A methionine on the face of a helix sits at the center of this site, with other hydrophobic side chains beside it, a strand running alongside and basic residues around the rim. The target is a 4Fe-4S Mo/W bis-MGD-type domain-containing protein from Bacillota, possibly just one domain of it, and the binder is a 69-residue minibinder.

Target sequence: MTRDIICTACPMGCPVTVELGENNAVLSVRGNQCKRGEKYAVAECTNPMRSLTSTVKVKGGVNPLVPVRSAKPVPKHLMLECMKIINAAEVAAPAAIGTVVVENILGTGVDIITTGSCPAKE

Starting binder: MEEPYMIDPRELQEAAKGKSPEEAAEAVEELVRRRFGDRAKMIEVESDGKILAVLFEVDDNIIAFQVEL

Predicted starting complex, target first:
């Protein structure tokens, strides 16, 4: 069985064809124009990865929430569990950009970090 | 540097507060679609009656949020 994937790892958006065998095994990859296109297409067929954007509570800040994201893409099937952990988490103001809120979320090796700042309330 | 897709958390919370899970999900979806239009696709909606959890996919990014009902 084959799947046609449009590669988003490259600005060109190359069409890539992935041939899958039994047990979702990748038999071949065709049409990719770069090494990243091949790797992207295989991952998308077997274990899709996505960037995660969310918010986390701020204690003592001028704002009640601050934006966060995953430092790297995370397996798509874990997103609900990631969200539950993030929403139970909290950072103390003042919060600086790049603050690790959750380390190694769900054992993925990926940290959840702030993408905005929040001064302390005074 | 890449900026995350961000929706005002106060706006999300106010849209959902005091509503049934179904009504809150519709209100939140409306806000997301006002911001992102047809780029946003709802992936998952889950509620335990106190918390509404919603996942949207926008431009190959996942936006995940919880609001209190």
């Amino acid at each position: 069985m084959t799947r046609d994937i449009i590669c988003t790892a490259c600005p060109m958006g190359c069409p890539v064809t992935v041939e899958l065998g039994e047990n979702n095994a990748v038999l071949s990859v065709r049409g990719n124009q770069c090494k990243r296109g091949e790797k992207y297409a295989v991952a998308e067929c077997t274990n899709p990865m996505r960037s995660l954007t969310s918010t986390v509570k701020v204690k003592g800040g001028v704002n009640p929430l601050v934006p966060v994201r995953s430092a790297k893409p995370v397996p798509k099937h874990l997103m609900l569990e990631c969200m539950k952990i993030i929403n139970a988490a909290e950072v103390a103001a003042p919060a600086a950009i790049g603050t690790v809120v959750v380390e190694n979320i769900l054992g993925t090796g990926v940290d959840i970090i702030t993408t905005g700042s929040c001064p302390a309330k005074e | 540097m890449e900026e995350p897709y961000m929706i005002d958390p106060r706006e999300l919370q106010e849209a959902a507060k005091g509503k049934s899970p179904e009504e809150a999900a519709e209100a939140v979806e409306e806000l997301v679609r006002r911001r992102f239009g047809d780029r946003a696709k709802m992936i998952e909606v889950e509620s335990d009656g106190k918390i509404l959890a919603v996942l949207f996919e926008v431009d190959d990014n996942i936006i995940a949020f919880q609001v209190e009902l």

That methionine is the target's M83, and the binder's A53, L55 and A64 start out against it. The binder's third strand pairs with the target's strand through backbone hydrogen bonds, from I62 and A64 to S51 and T53. All structures here are modeled, and every effect on binding is a computed estimate that no experiment has tested. Substitutions are always in the binder, and each variant is built on and compared with the reference, the best design up to that point.

## Variant 1: E57I

With E57I, predicted affinity falls. The glutamate, on the binder's second strand, forms salt bridges with the target's R50 and K76, and with isoleucine the model cannot place the binder reliably. A hydrocarbon side chain offers these positive charges no partner, which probably explains the loss.

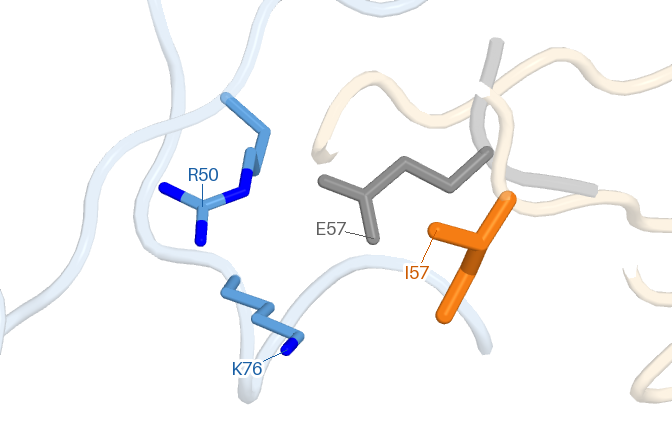
E57I near the target's R50 and K76, with the old side chain in gray, the new one in orange and target residues in blue. Here and below, any dashes link polar atoms that lie close in one sampled model; some don't hold up in repeat predictions, and the text doesn't count them.

## Variant 2: E46D

E46D leaves predicted affinity about where it was. On the binder's first strand, E46 makes a salt bridge with the target's K84, while the shorter aspartate holds no lasting contact. The binder's P9 picks up the target's T55. The K84 bridge looks dispensable.

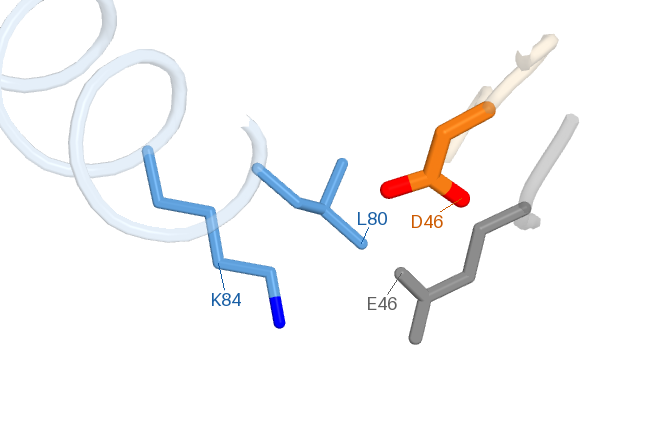
E46D with the target's L80 and K84.

## Variant 3: P9S

P9S is about level with the reference by the score. The proline, in the binder's first helix, rests against the target's L65, whereas serine only grazes L65 and T55. The binder's Y5 gains a contact with the target's T53, which may offset the loss.

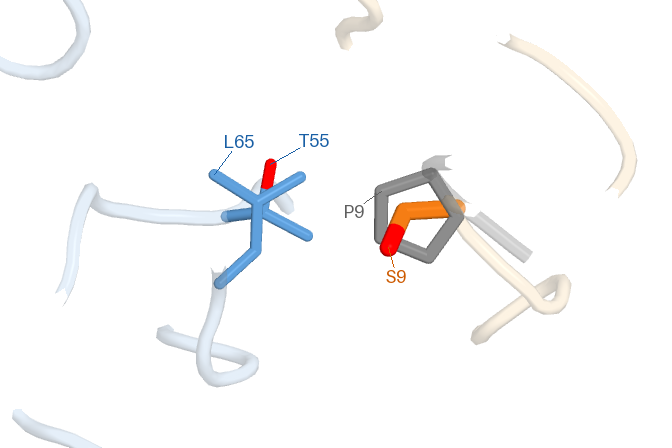
P9S beside the target's T55 and L65.

## Variant 4: E46P

By the model, E46P is about as likely to bind as the reference. Proline trades the salt bridge with the target's K84 for nonpolar contact with L80. The binder's L55 loses L80, and its Q66 exchanges packing against N87 for a hydrogen bond to S54. Again, losing the bridge has no evident net cost.

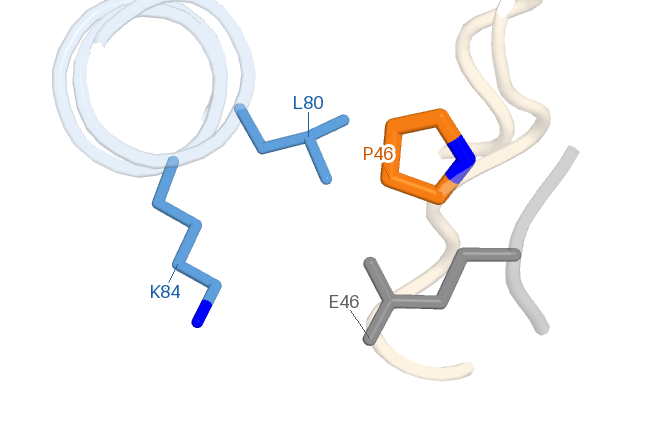
E46P with the target's L80 and K84.

## Variant 5: F65M

F65M makes no real difference to predicted affinity. Either side chain, on the binder's third strand, just brushes the target's M83, so little is at stake at the interface. The binder's E44 also loses contact with the target's L80.

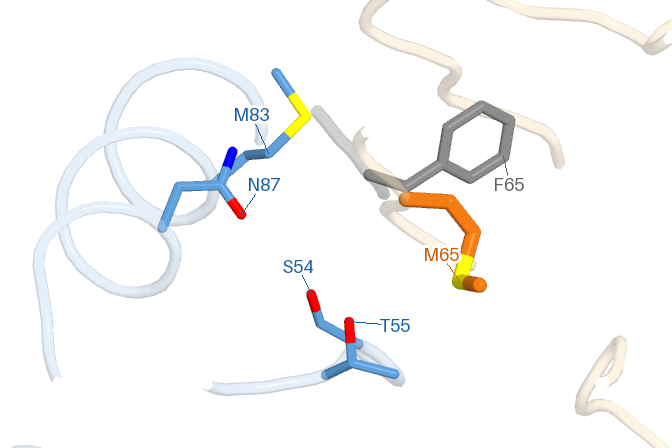
F65M near the target's S54, T55, M83 and N87.

## Variant 6: E46D and I63V

Together, E46D and I63V tie with the reference by the score. The aspartate lies against the target's L80 instead of bridging to K84. On the binder's third strand, valine settles against the target's T53, which isoleucine only skims, and Q66 gains a hydrogen bond to the target's S54. None of this adds up to an advantage.

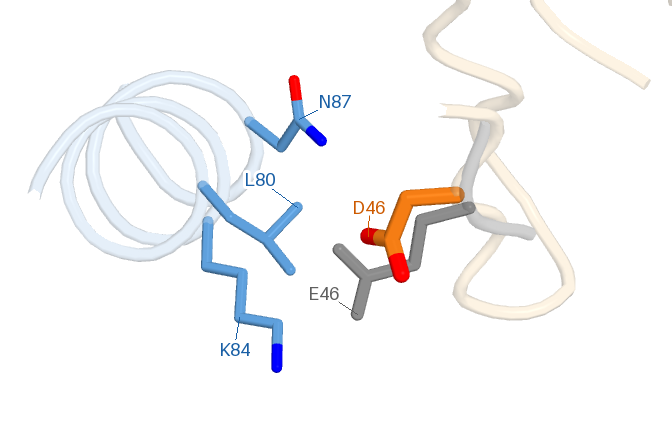
E46D with the target's L80, K84 and N87, the old binder laid onto the new pose.

## Variant 7: M1G and A53I

With M1G and A53I, predicted affinity rises, and this pair becomes the reference. The binder's first residue goes from no persistent contact to a faint one with the target's I97, T115 and G116. On the second strand, isoleucine meets the target's M83 as alanine did, but brings more hydrophobic surface. That is a plausible source of the gain, though neither substitution is tested alone.

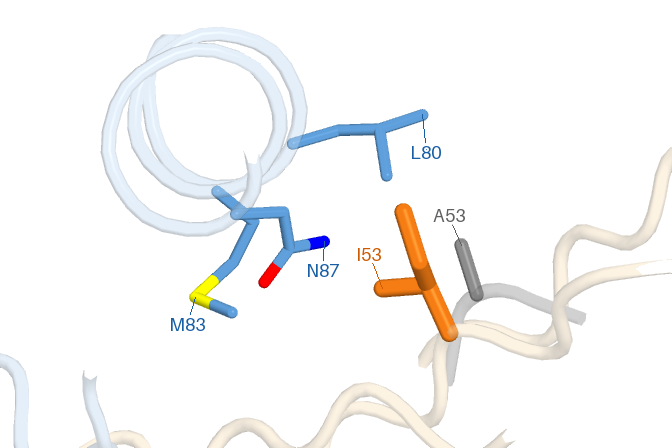
A53I facing the target's L80, M83 and N87.

## Variant 8: Q66H

Q66H is more likely to bind, by the model, and is carried forward. In the loop after the binder's third strand, glutamine touches and hydrogen-bonds to the target's N87. Histidine keeps that, adds hydrogen bonds to T55, including its backbone, and lies against M83 and I86. The binder's I53 also reaches the target's K84, while M6 loses the target's P67.

A compact ring with two nitrogens seems well suited to a spot that is part polar and part hydrophobic, where it links the target's strand and helix.

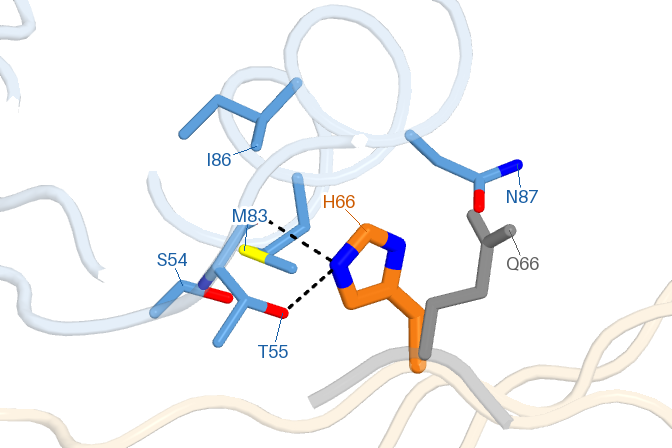
Q66H among the target's S54, T55, M83, I86 and N87.

## Variant 9: A64Y

A64Y sends predicted affinity sharply down. The binder's alanine hydrogen-bonds through its backbone to the target's T53 and S54, with its methyl group against M83. With tyrosine, no convincing complex emerges. The ring is probably too large for this space and keeps the strands from pairing.

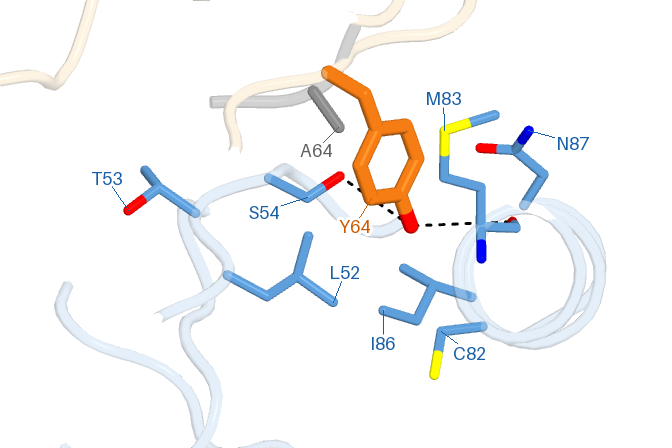
A64Y with the target's L52, T53, S54, C82, M83, I86 and N87.

## Variant 10: E57R

E57R is far inferior by the score. It replaces the partner of the target's R50 and K76 with another positive charge, and the binder's position becomes uncertain. Repulsion may add to the cost of the lost salt bridges.

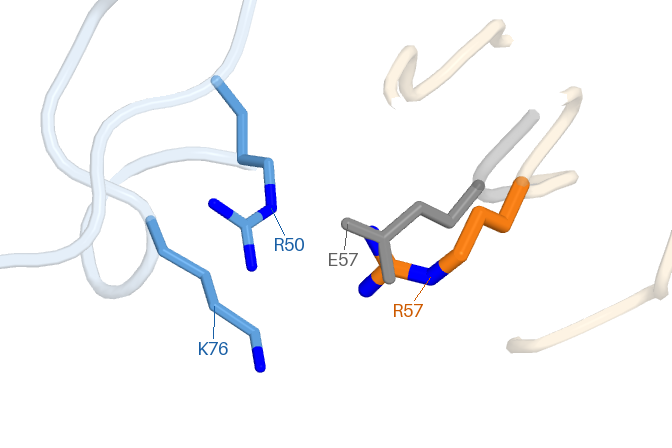
E57R near the target's R50 and K76.

## Variant 11: H66Y

H66Y is less likely to bind, by the model. Tyrosine retains the hydrogen bond and packing with the target's N87 but gives up T55, M83 and I86. The binder's I53 loses the target's K84, although L55 gains L80. An aromatic ring alone appears insufficient, and histidine's size and nitrogen positions probably matter.

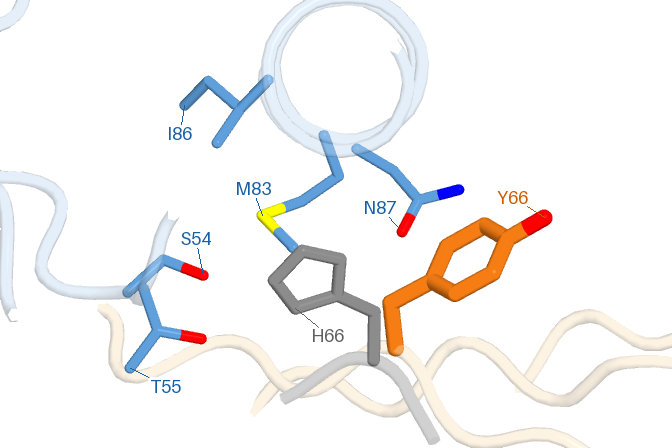
H66Y among the target's S54, T55, M83, I86 and N87.

## Variant 12: E57W

With E57W, predicted affinity falls steeply. Tryptophan cannot replace the salt bridges to the target's R50 and K76, and the model again finds no dependable placement. Aliphatic, basic and aromatic replacements all lose ground, which points to the missing negative charge as the shared cause.

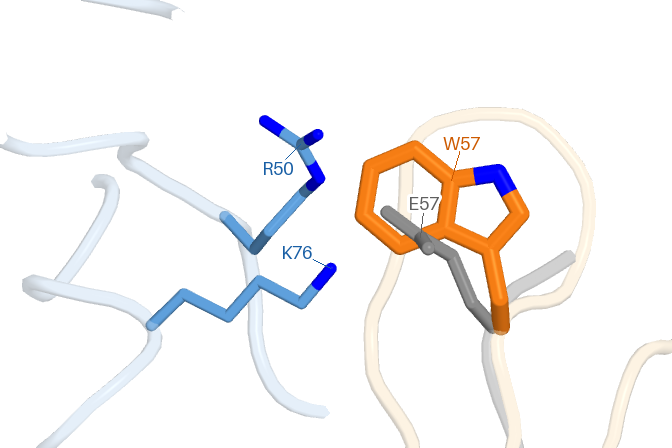
E57W near the target's R50 and K76, the variant laid onto the earlier design's pose.

## Variant 13: E46D

On the current reference, E46D is superior by the score and is kept. Here the glutamate already lies against the target's L80 without bridging to K84, and aspartate does the same, so the contacts do not explain the gain. The same substitution is neutral in variants 2 and 6, suggesting that its value depends on the changes made since.

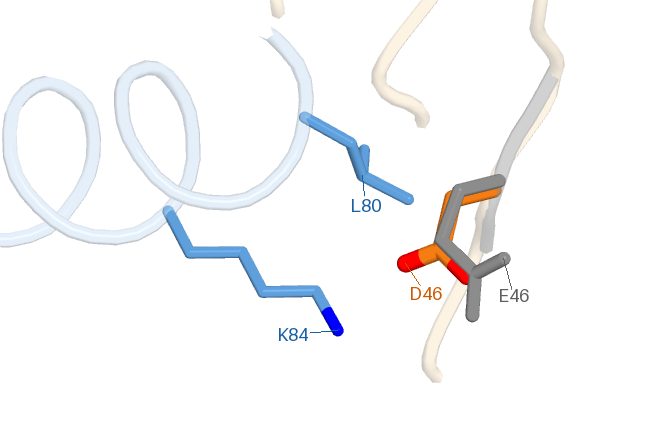
E46D with the target's L80 and K84.

## Variant 14: V67P

Predicted affinity rises with V67P, which joins the reference. Neither residue stays in touch with the target, and the only contact change is that the binder's M6 loses the target's T53. Proline might stiffen the loop right after the binder's H66, but that is conjecture.

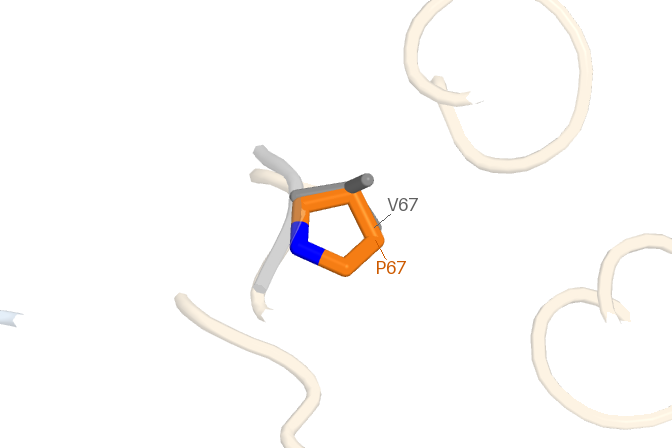
V67P, with no target residue close enough to be drawn.

## Variant 15: K17R

K17R leaves the binder about as likely to bind, by the model. This swap preserves the charge in a binder loop that makes no sustained contact with the target either way.

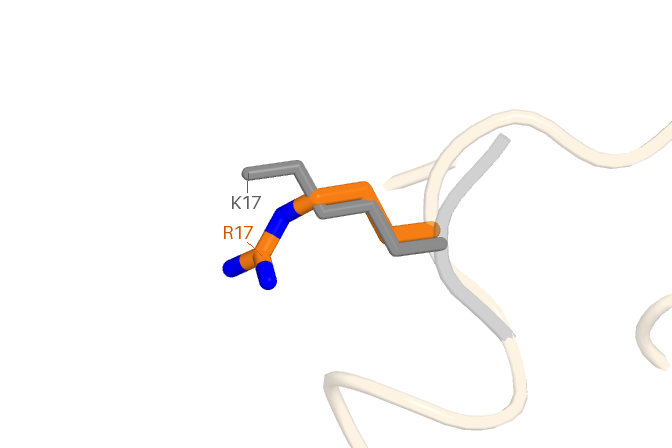
K17R, with no target residue near enough to show.

## Variant 16: I63V

I63V on its own is on a par with the reference by the score. Both side chains only skim the target's T53, and a new hydrogen bond from the binder's N61 to the target's S51 brings no clear benefit. Either beta-branched residue seems to suit this strand position.

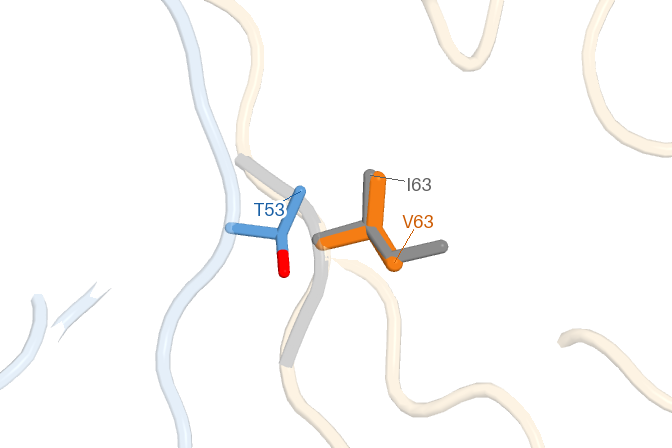
I63V beside the target's T53.

## Variant 17: D60E

With D60E, predicted affinity holds steady. In the loop before the binder's third strand, aspartate makes glancing contact with the target's R50 and S51, while the longer glutamate hydrogen-bonds to T8 and Y40. The binder's P9 loses the target's L65. Exposed hydrogen bonds compete with water, which may be why these add little.

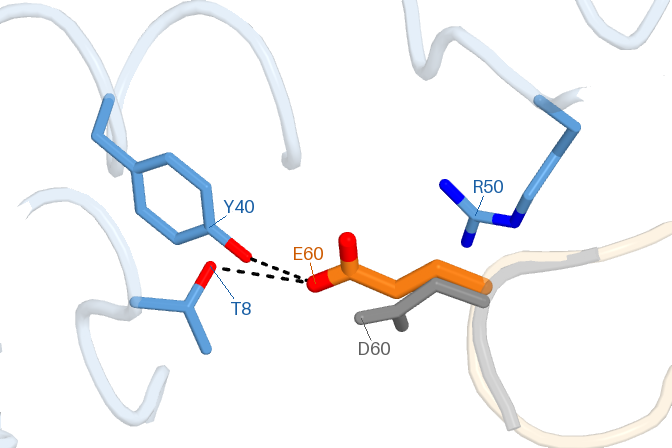
D60E with the target's T8, Y40 and R50.

## The resulting design

The best design is variant 14, carrying M1G, E46D, A53I, Q66H and V67P. Its predicted affinity is far above that of the start, and its interface is modeled with confidence.

Final binder: GEEPYMIDPRELQEAAKGKSPEEAAEAVEELVRRRFGDRAKMIEVDSDGKILIVLFEVDDNIIAFHPEL

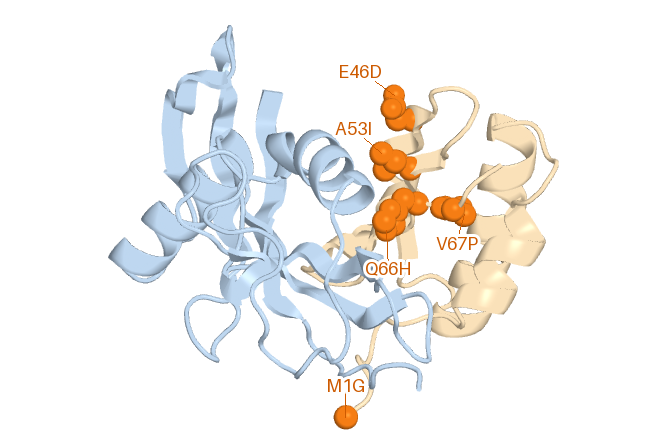
The whole final complex, with the target in pale blue, the binder in pale orange and the side chains that differ from the start as orange spheres.

## What this target wants

The predictions favor a binder that pairs with the target's S51 to S54 strand and covers the neighboring helix with hydrophobic side chains. The binder's I62 and A64 supply the pairing, with I62 also touching the target's R50, L52 and M79. Position 64 seems to need a small side chain, so avoid bulk like tyrosine there. The binder's L55 covers the target's M79, and I53 covers L80, M83 and K84, although the benefit of I53 is never separated from M1G.

Two polar positions stand out. The model favors glutamate at binder position 57, facing the target's R50 and K76, and hydrophobic or basic residues should be avoided there. At binder position 66 it prefers histidine to glutamine or tyrosine, apparently because histidine joins the target's T55 to N87 while resting against M83 and I86.

The binder's D46 and P67 help in the later designs for reasons the contacts leave open, and a salt bridge to the target's K84 appears unnecessary. Binder positions 9, 17, 60, 63 and 65 tolerate the substitutions tried, with no predicted gain.